Student: The target is a DUF2383 domain-containing protein from Flavobacteriaceae.

Target sequence: MKSLEKILSKLNNLLIMNYEIEKVYLEAQDLAADDNLKAFFRERSFERNEFGRQLRAEIVKLEGKPKQLNVSSSDFDRIWMNFRDLIISNNETDLMEEIYSLKKFNIEKYNELLRQINLPLSTCKLLIKQQDSIYNHMNAMKREEEFVL

Starting minibinder: DLEEIAVRLLQIIAFLNRLIGALENSGEASPEEIERLIRLRERVQRFYERVEAEYDAEEEAEQ

Predicted structure:
Amino acid sequence: MKSLEKILSKLNNLLIMNYEIEKVYLEAQDLAADDNLKAFFRERSFERNEFGRQLRAEIVKLEGKPKQLNVSSSDFDRIWMNFRDLIISNNETDLMEEIYSLKKFNIEKYNELLRQINLPLSTCKLLIKQQDSIYNHMNAMKREEEFVL
Amino acid sequence: DLEEIAVRLLQIIAFLNRLIGALENSGEASPEEIERLIRLRERVQRFYERVEAEYDAEEEAEQ
């Protein structure tokens, strides 16, 4: 059961990270002046909210205790300050790079958990589905299929 | 056991997806090397589908 405790700890870290990313997108939505950019952030925040609900349900299914989502971290503050400055300055190129970097960082956190031994099958499927969604949006940004950002 | 094997195969597929994407983005691998990785992923996917089907059949029989 030591491996299950490690898996639950990492699931909670993903839960918190997804909540922090959701908050960043919600704040970015409120701050952005451009309607297309507002819509982009709104849709991303909805996706992250859904990821959080799914992760919470999985933690409960595995008889773990989901962490409280009111815990702030220095990672959120740093990420938000970078986003805020880029939105205010209307620096779309650097904003897109910051969003891309955040997605890369987040995907690696999913990879860390996906490399665990004794991962339950339901957990593995969930993590892959969420990671694939993040990856597909990252690729769409690179190929400019979401150019109306 | 079948569940553990299925998870391991899914983990390999997820790793290959990330690796192929990274190599395509970096240009560090030739198109031929990338194609070989894609074919490997397809083989692993087919193995996973067989294992999952057997796992599902075993679970159904226990009901």

Tutor: All the structures and binding outcomes we discuss are computed predictions, not measurements.

Student: What does the replacement L10A do in the binder's first helix?

Tutor: It is predicted to impair binding. L10 rests against the target's C124 and I128, and with alanine the binder has no reliable placement. Shortening the side chain probably removes needed hydrophobic packing. The starting design remains the reference, the best so far against which each candidate is judged.

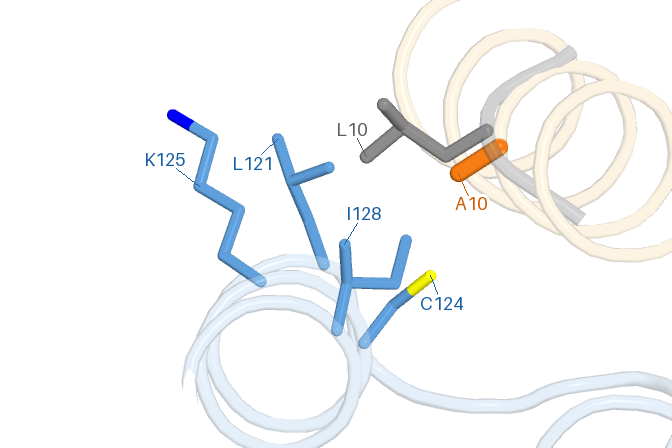
L10A laid onto the reference pose near target L121, C124, K125 and I128, with the old side chain gray, the new one orange and target residues blue. The close-ups each come from a single predicted structure, whose polar contacts are dashed; only those that persist from model to model count as bonds in the text.

Student: How about V7I, one turn earlier in that helix?

Tutor: The calculation disfavors it. V7 nestles against target L119, L121 and C124, whereas the candidate's position is uncertain. Isoleucine is only one carbon larger and still hydrophobic, which suggests there is little spare room here.

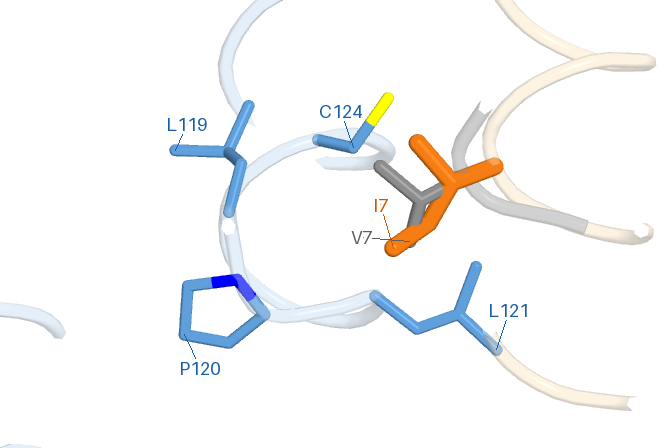
V7I beside target L119, P120, L121 and C124.

Student: And R18Y, farther along the first helix?

Tutor: The modelled interaction is essentially unchanged. R18 only grazes target N111, while tyrosine lays its ring against it. The closer contact brings no evident gain, so R18 stays.

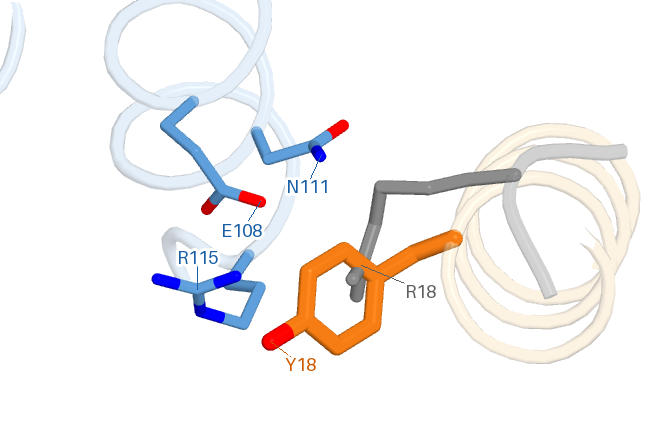
R18Y with target E108, N111 and R115.

Student: What happens with E3D+R8I+R18G?

Tutor: Predicted binding stays about level. The binder's D3 still touches target L121 but loses the hydrogen bond E3 makes to its backbone. I8 gives up arginine's contact with target I117, and G18 skims target Y135 instead of N111. Binder A14 also loses contact with target I128. These losses seem tolerable together, but the reference stands.

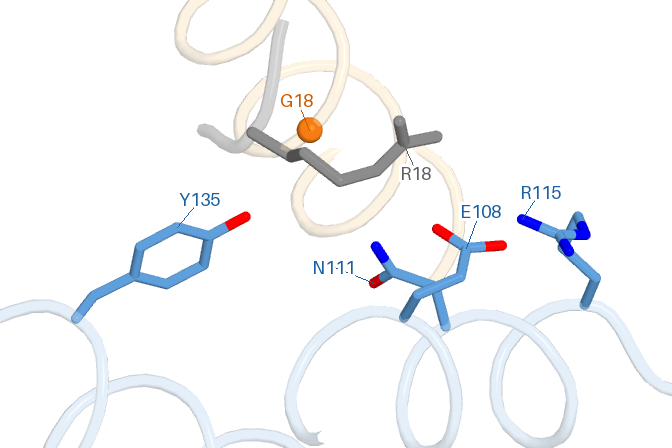
R18G amid target E108, N111, R115 and Y135.

Student: How does R8M+A14I+N17W fare?

Tutor: It is expected to hurt. In the reference, R8 lies against target I117, A14 meets target I128, and N17 brushes target D132 and Y135. The candidate has no dependable bound arrangement. Extra bulk at 14 and 17 could crowd the target helix, though no single replacement can be blamed.

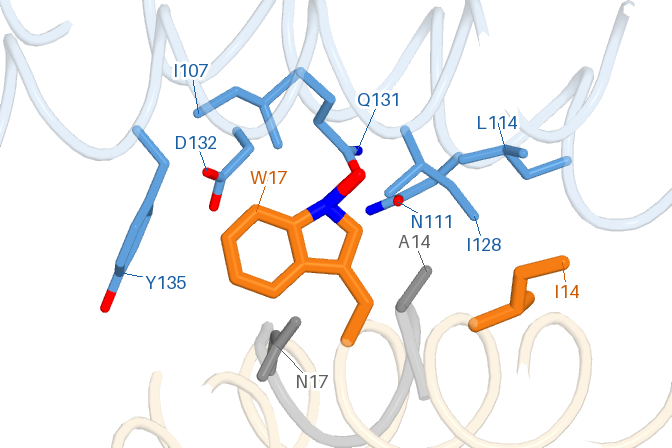
N17W and A14I near target I128, Q131, D132 and Y135.

Student: What about N17K alone?

Tutor: It is predicted to improve binding greatly. Where asparagine hardly reaches target D132 and Y135, lysine lies against D132 and forms a salt bridge with it. A longer, positively charged side chain appears well matched to that carboxylate. This candidate becomes the reference.

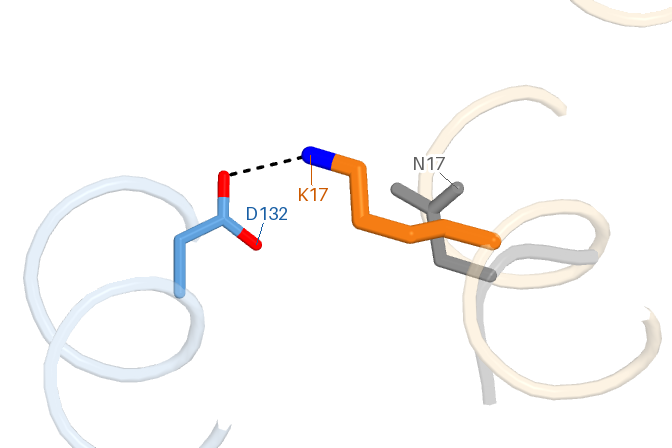
N17K next to target D132.

Student: With K17 in place, what does A6V+V7W+R18V do?

Tutor: The modelled interaction gets much weaker. In the reference, A6 touches target L121, V7 touches target L121 and C124, and R18 now hydrogen-bonds to target N111 and leans on Y135. The candidate cannot be placed with confidence. Crowding around L121 is plausible, but losing the arginine may matter too.

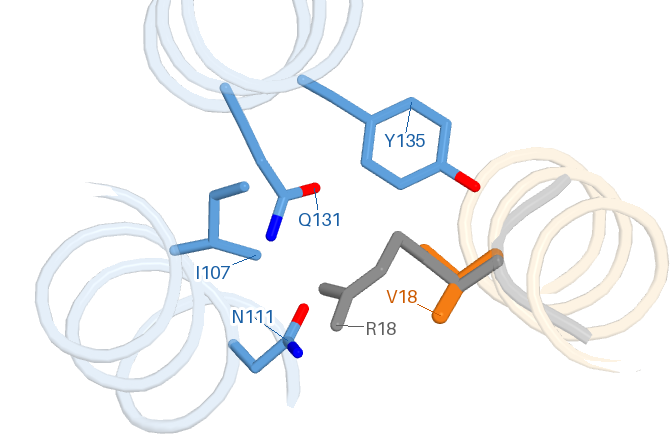
R18V laid onto the reference pose, with target I107, N111, Q131 and Y135.

Student: And E3D+L10Q+K17E?

Tutor: That combination is strongly disfavored by the calculation, and no trustworthy complex emerges. It shortens E3, which bonds to the target's L121 backbone, and puts a polar amide where L10 meets target C124 and I128. It also reverses the charge paired with target D132. Repulsion and lost hydrophobic packing are both likely, but their effects cannot be separated here.

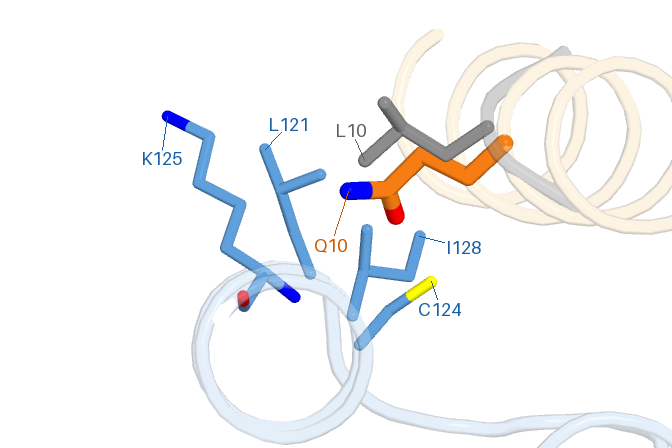
L10Q superimposed on the reference pose, with target L121, C124, K125 and I128.

Student: What comes of N25D, toward the end of the first helix?

Tutor: It is expected to enhance affinity. N25 has no lasting contact with the target, while aspartate forms a salt bridge with target K142. The two side chains are nearly the same size, so the added negative charge is the likely reason. The new reference carries N17K+N25D.

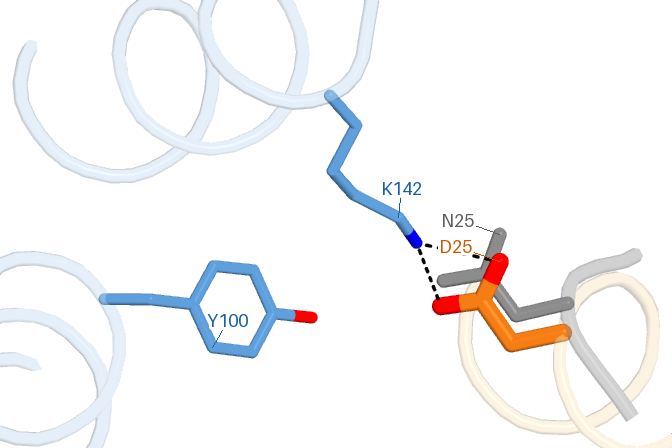
N25D with target Y100 and K142.

Student: How does R18Q+Y48F+E54M compare?

Tutor: The calculation shows no real preference. Like arginine, Q18 hydrogen-bonds to target N111, and it adds a bond to target Q131. On the binder's second helix, position 48 trades a faint contact with target K125 for one with L121, and 54 stays out of steady contact. Elsewhere, binder V7 gains target L119, and K17 gains target Y135 and N136. The added contacts bring no clear predicted benefit, and the reference is kept.

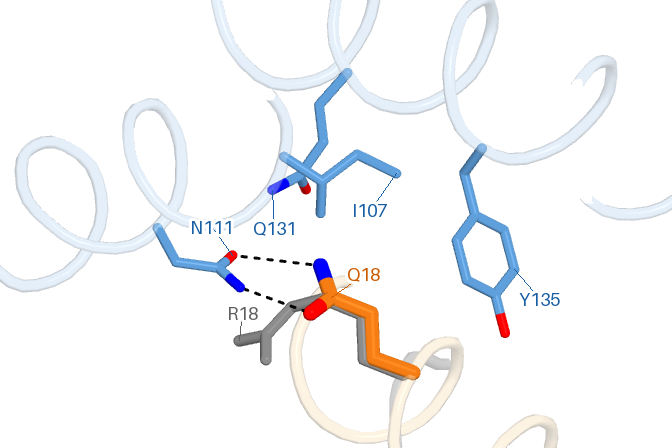
R18Q among target I107, N111, Q131 and Y135.

Student: Back on the first helix, what does Q11M do?

Tutor: It is expected to reduce affinity. Q11 hydrogen-bonds to the backbone of target L114 and Q116, while methionine simply rests on L114. That nonpolar contact apparently fails to repay the lost bonds. Binder D25 also switches its salt bridge from target K142 to R143. Q11 stays.

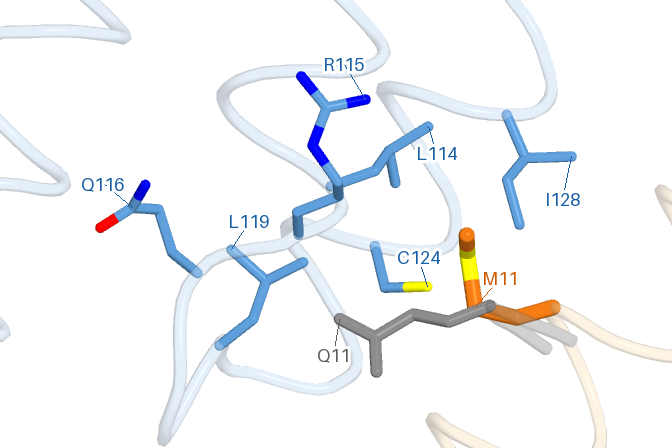
Q11M near target L114, Q116, L119 and C124.

Student: What about R8Y+K17I+G21D?

Tutor: It is predicted to impair binding severely, with no convincing placement of the binder. R8 and G21 make only glancing contacts with target I117 and Y135, respectively, but K17 supplies the salt bridge to target D132. Isoleucine cannot, which is a plausible cause, although the other replacements may contribute.

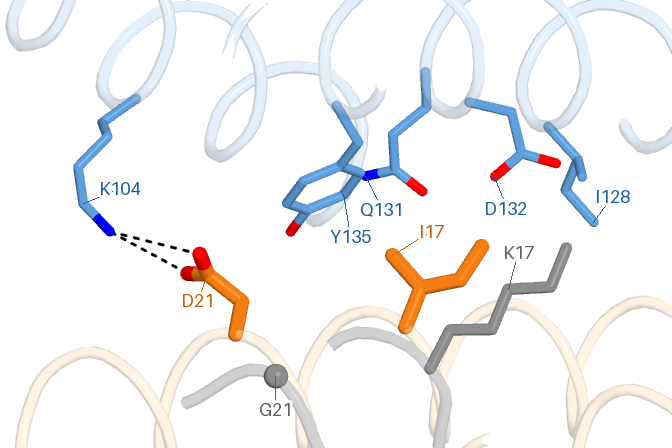
K17I and G21D with target K104, Q131, D132 and Y135.

Student: And E3D+A14K+Y48H?

Tutor: This candidate is expected to hurt badly, and how it would sit is unclear. In the reference, E3 bonds to the target's L121 backbone, A14 fits against target I128, and Y48 grazes target K125. E3D appeared earlier in a tolerated combination, so suspicion falls more on a long, charged lysine beside hydrophobic I128, but that is an inference.

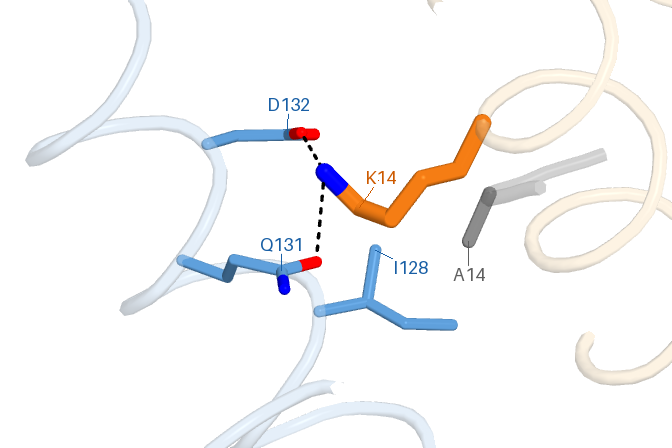
A14K beside target I128, Q131 and D132.

Student: What does K17I do by itself?

Tutor: The modelled interaction becomes far weaker. Isoleucine has no charge to pair with target D132 as lysine does, and the binder loses its well-defined position. This replacement alone is therefore enough for a large predicted loss, without R8Y or G21D.

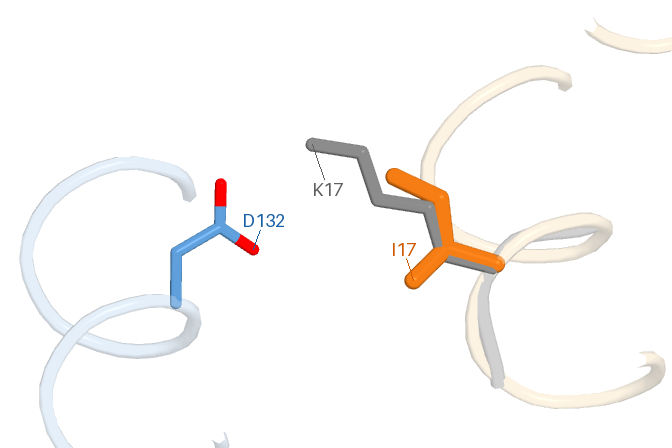
K17I laid onto the reference pose next to target D132.

Student: How does L10V turn out?

Tutor: It is heavily disfavored by the calculation. Leucine reaches target C124 and I128, while valine yields no reliable complex. Valine and alanine are both nonpolar and both disfavored here, so this position seems to need leucine's reach and shape as well as its hydrophobicity.

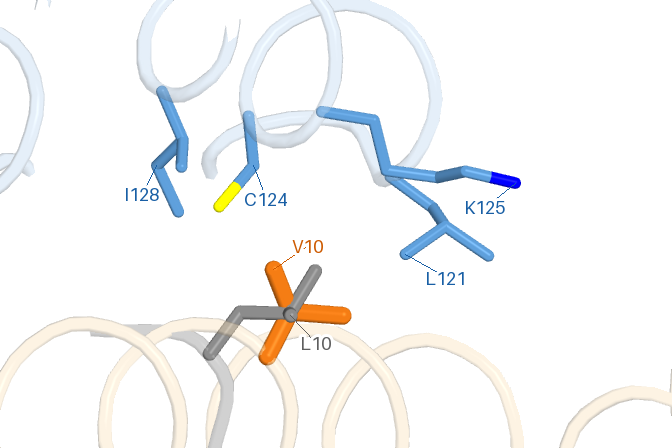
L10V with target L121, C124, K125 and I128.

Student: And V7W on its own?

Tutor: A large drop in affinity is expected. V7 fits against target L121 and C124, and with tryptophan the binding arrangement is unresolved. Together with V7I, this suggests a tight site that resists larger side chains. It could also account for the result of A6V+V7W+R18V.

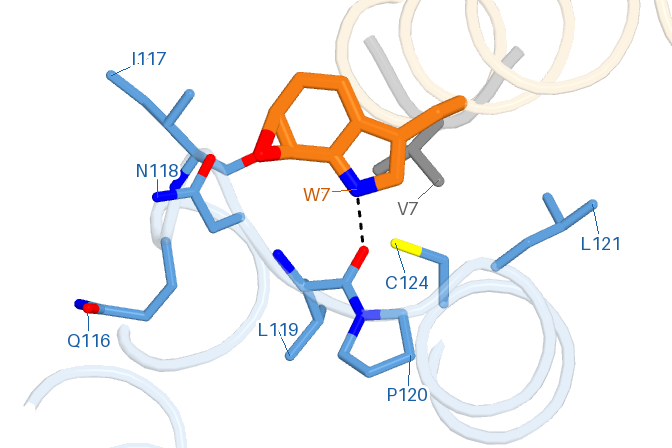
V7W alongside target Q116 through L121 and C124.

Student: What is the outcome of L10E+R18K+D25G?

Tutor: It is predicted to impair binding sharply, leaving no credible placement. Glutamate puts a charge where L10 meets target C124 and I128, lysine replaces the arginine bonded to target N111, and glycine cannot keep D25's salt bridge to target K142. Given the sensitivity of position 10, L10E is a likely contributor, though it is not isolated.

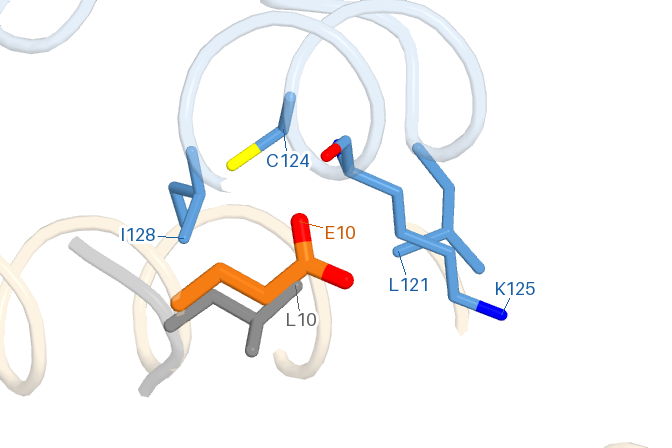
L10E overlaid on the reference pose, with target L121, C124, K125 and I128.

Student: What happens with E4Q+Q11I+Y48F?

Tutor: The modelled interaction gets stronger. E4 has no stable partner on the target, but Q4 lies against target N118 and hydrogen-bonds to the backbone of N118 and L119. I11 exchanges glutamine's backbone bonds for hydrophobic contact with target L114 and C124. F48 only brushes target L121 and K125, much as tyrosine brushes K125. Binder V7 and L10 gain contacts with target L119 and K125, respectively, while D25 loses its salt bridge.

Unlike glutamate, glutamine can donate side-chain hydrogen bonds, which may suit the target's loop, and branched isoleucine may fit where methionine is disfavored. The credit still belongs to the whole combination, which becomes the reference.

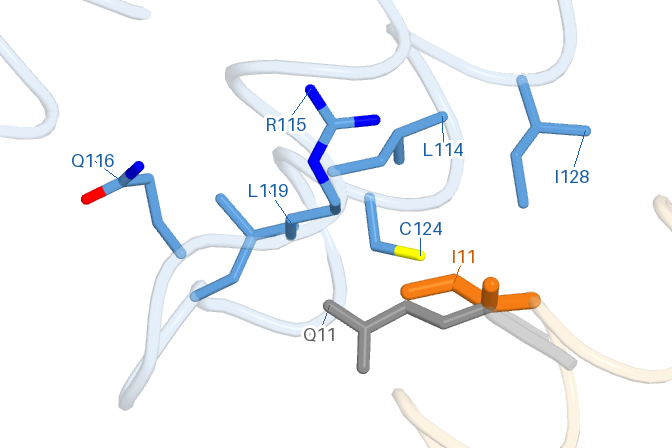
Q11I near target L114, Q116, L119, C124 and I128.

Student: How about E3L+I11T+Y55V?

Tutor: It is expected to reduce affinity greatly. L3 still touches target L121, but its side chain cannot make glutamate's hydrogen bond. T11 only skims target L114, C124 and I128, where isoleucine sits snugly against L114 and C124. On the second helix, V55 loses tyrosine's contact with target L121. These losses probably add up, and none of the replacements is kept.

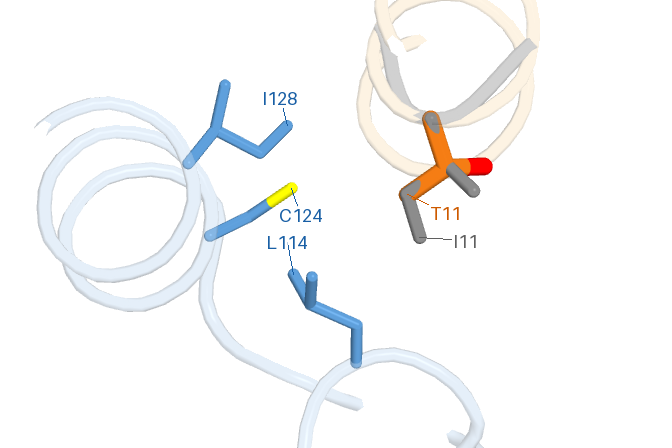
I11T with target L114, C124 and I128.

Student: Which design comes out best overall?

Tutor: The one carrying E4Q+Q11I+N17K+N25D+Y48F. The calculation favors it strongly over the start, and its interface is predicted with confidence.

Its sequence: DLEQIAVRLLIIIAFLKRLIGALEDSGEASPEEIERLIRLRERVQRFFERVEAEYDAEEEAEQ

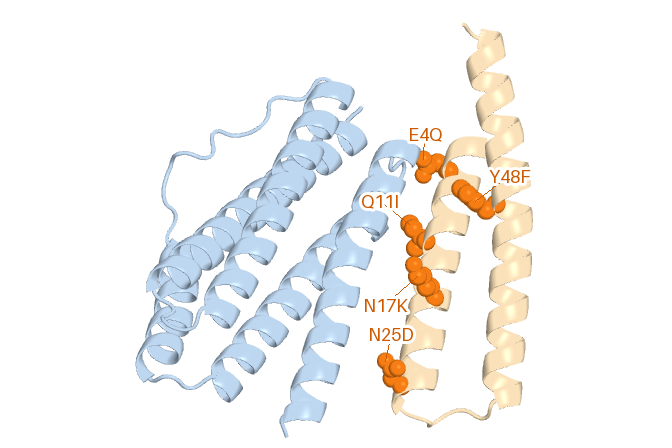
The whole final complex, with the target pale blue, the binder pale orange and the side chains that differ from the start as orange spheres.

Student: So what does this target want from a binder?

Tutor: The predictions favor a closely fitted hydrophobic face on the binder's first helix, set against target L114, L119, L121, C124 and I128. Valine at 7 and leucine at 10 have the clearest support, since larger residues at 7 and smaller ones at 10 are disfavored on their own. Alanines at 6 and 14 complete that face, although they are only ever changed in combinations. Isoleucine at 11 is favored together with F48 and with Q4, whose amide reaches the backbone of the target's loop.

Around that face, the predictions favor polar partners, above all lysine at 17 opposite target D132. In the final model, binder R18 also pairs with D132, though position 18 tolerates several other side chains. Binder E3 and R8 bond to the target backbone at L121 and Q116, while the second helix offers E52 to target K125 and Y55 to target L121. Aspartate at 25 is favored when introduced, but its salt bridge is absent from the final model.

The changes to avoid, by these predictions, are enlarging 7, shortening 10, swapping lysine 17 for isoleucine and putting methionine at 11. With less certainty, because they come in combinations, the same goes for a polar or charged residue at 10, bulk at 14, an acid at 17, and giving up the contacts of 3, 11 and 55 together.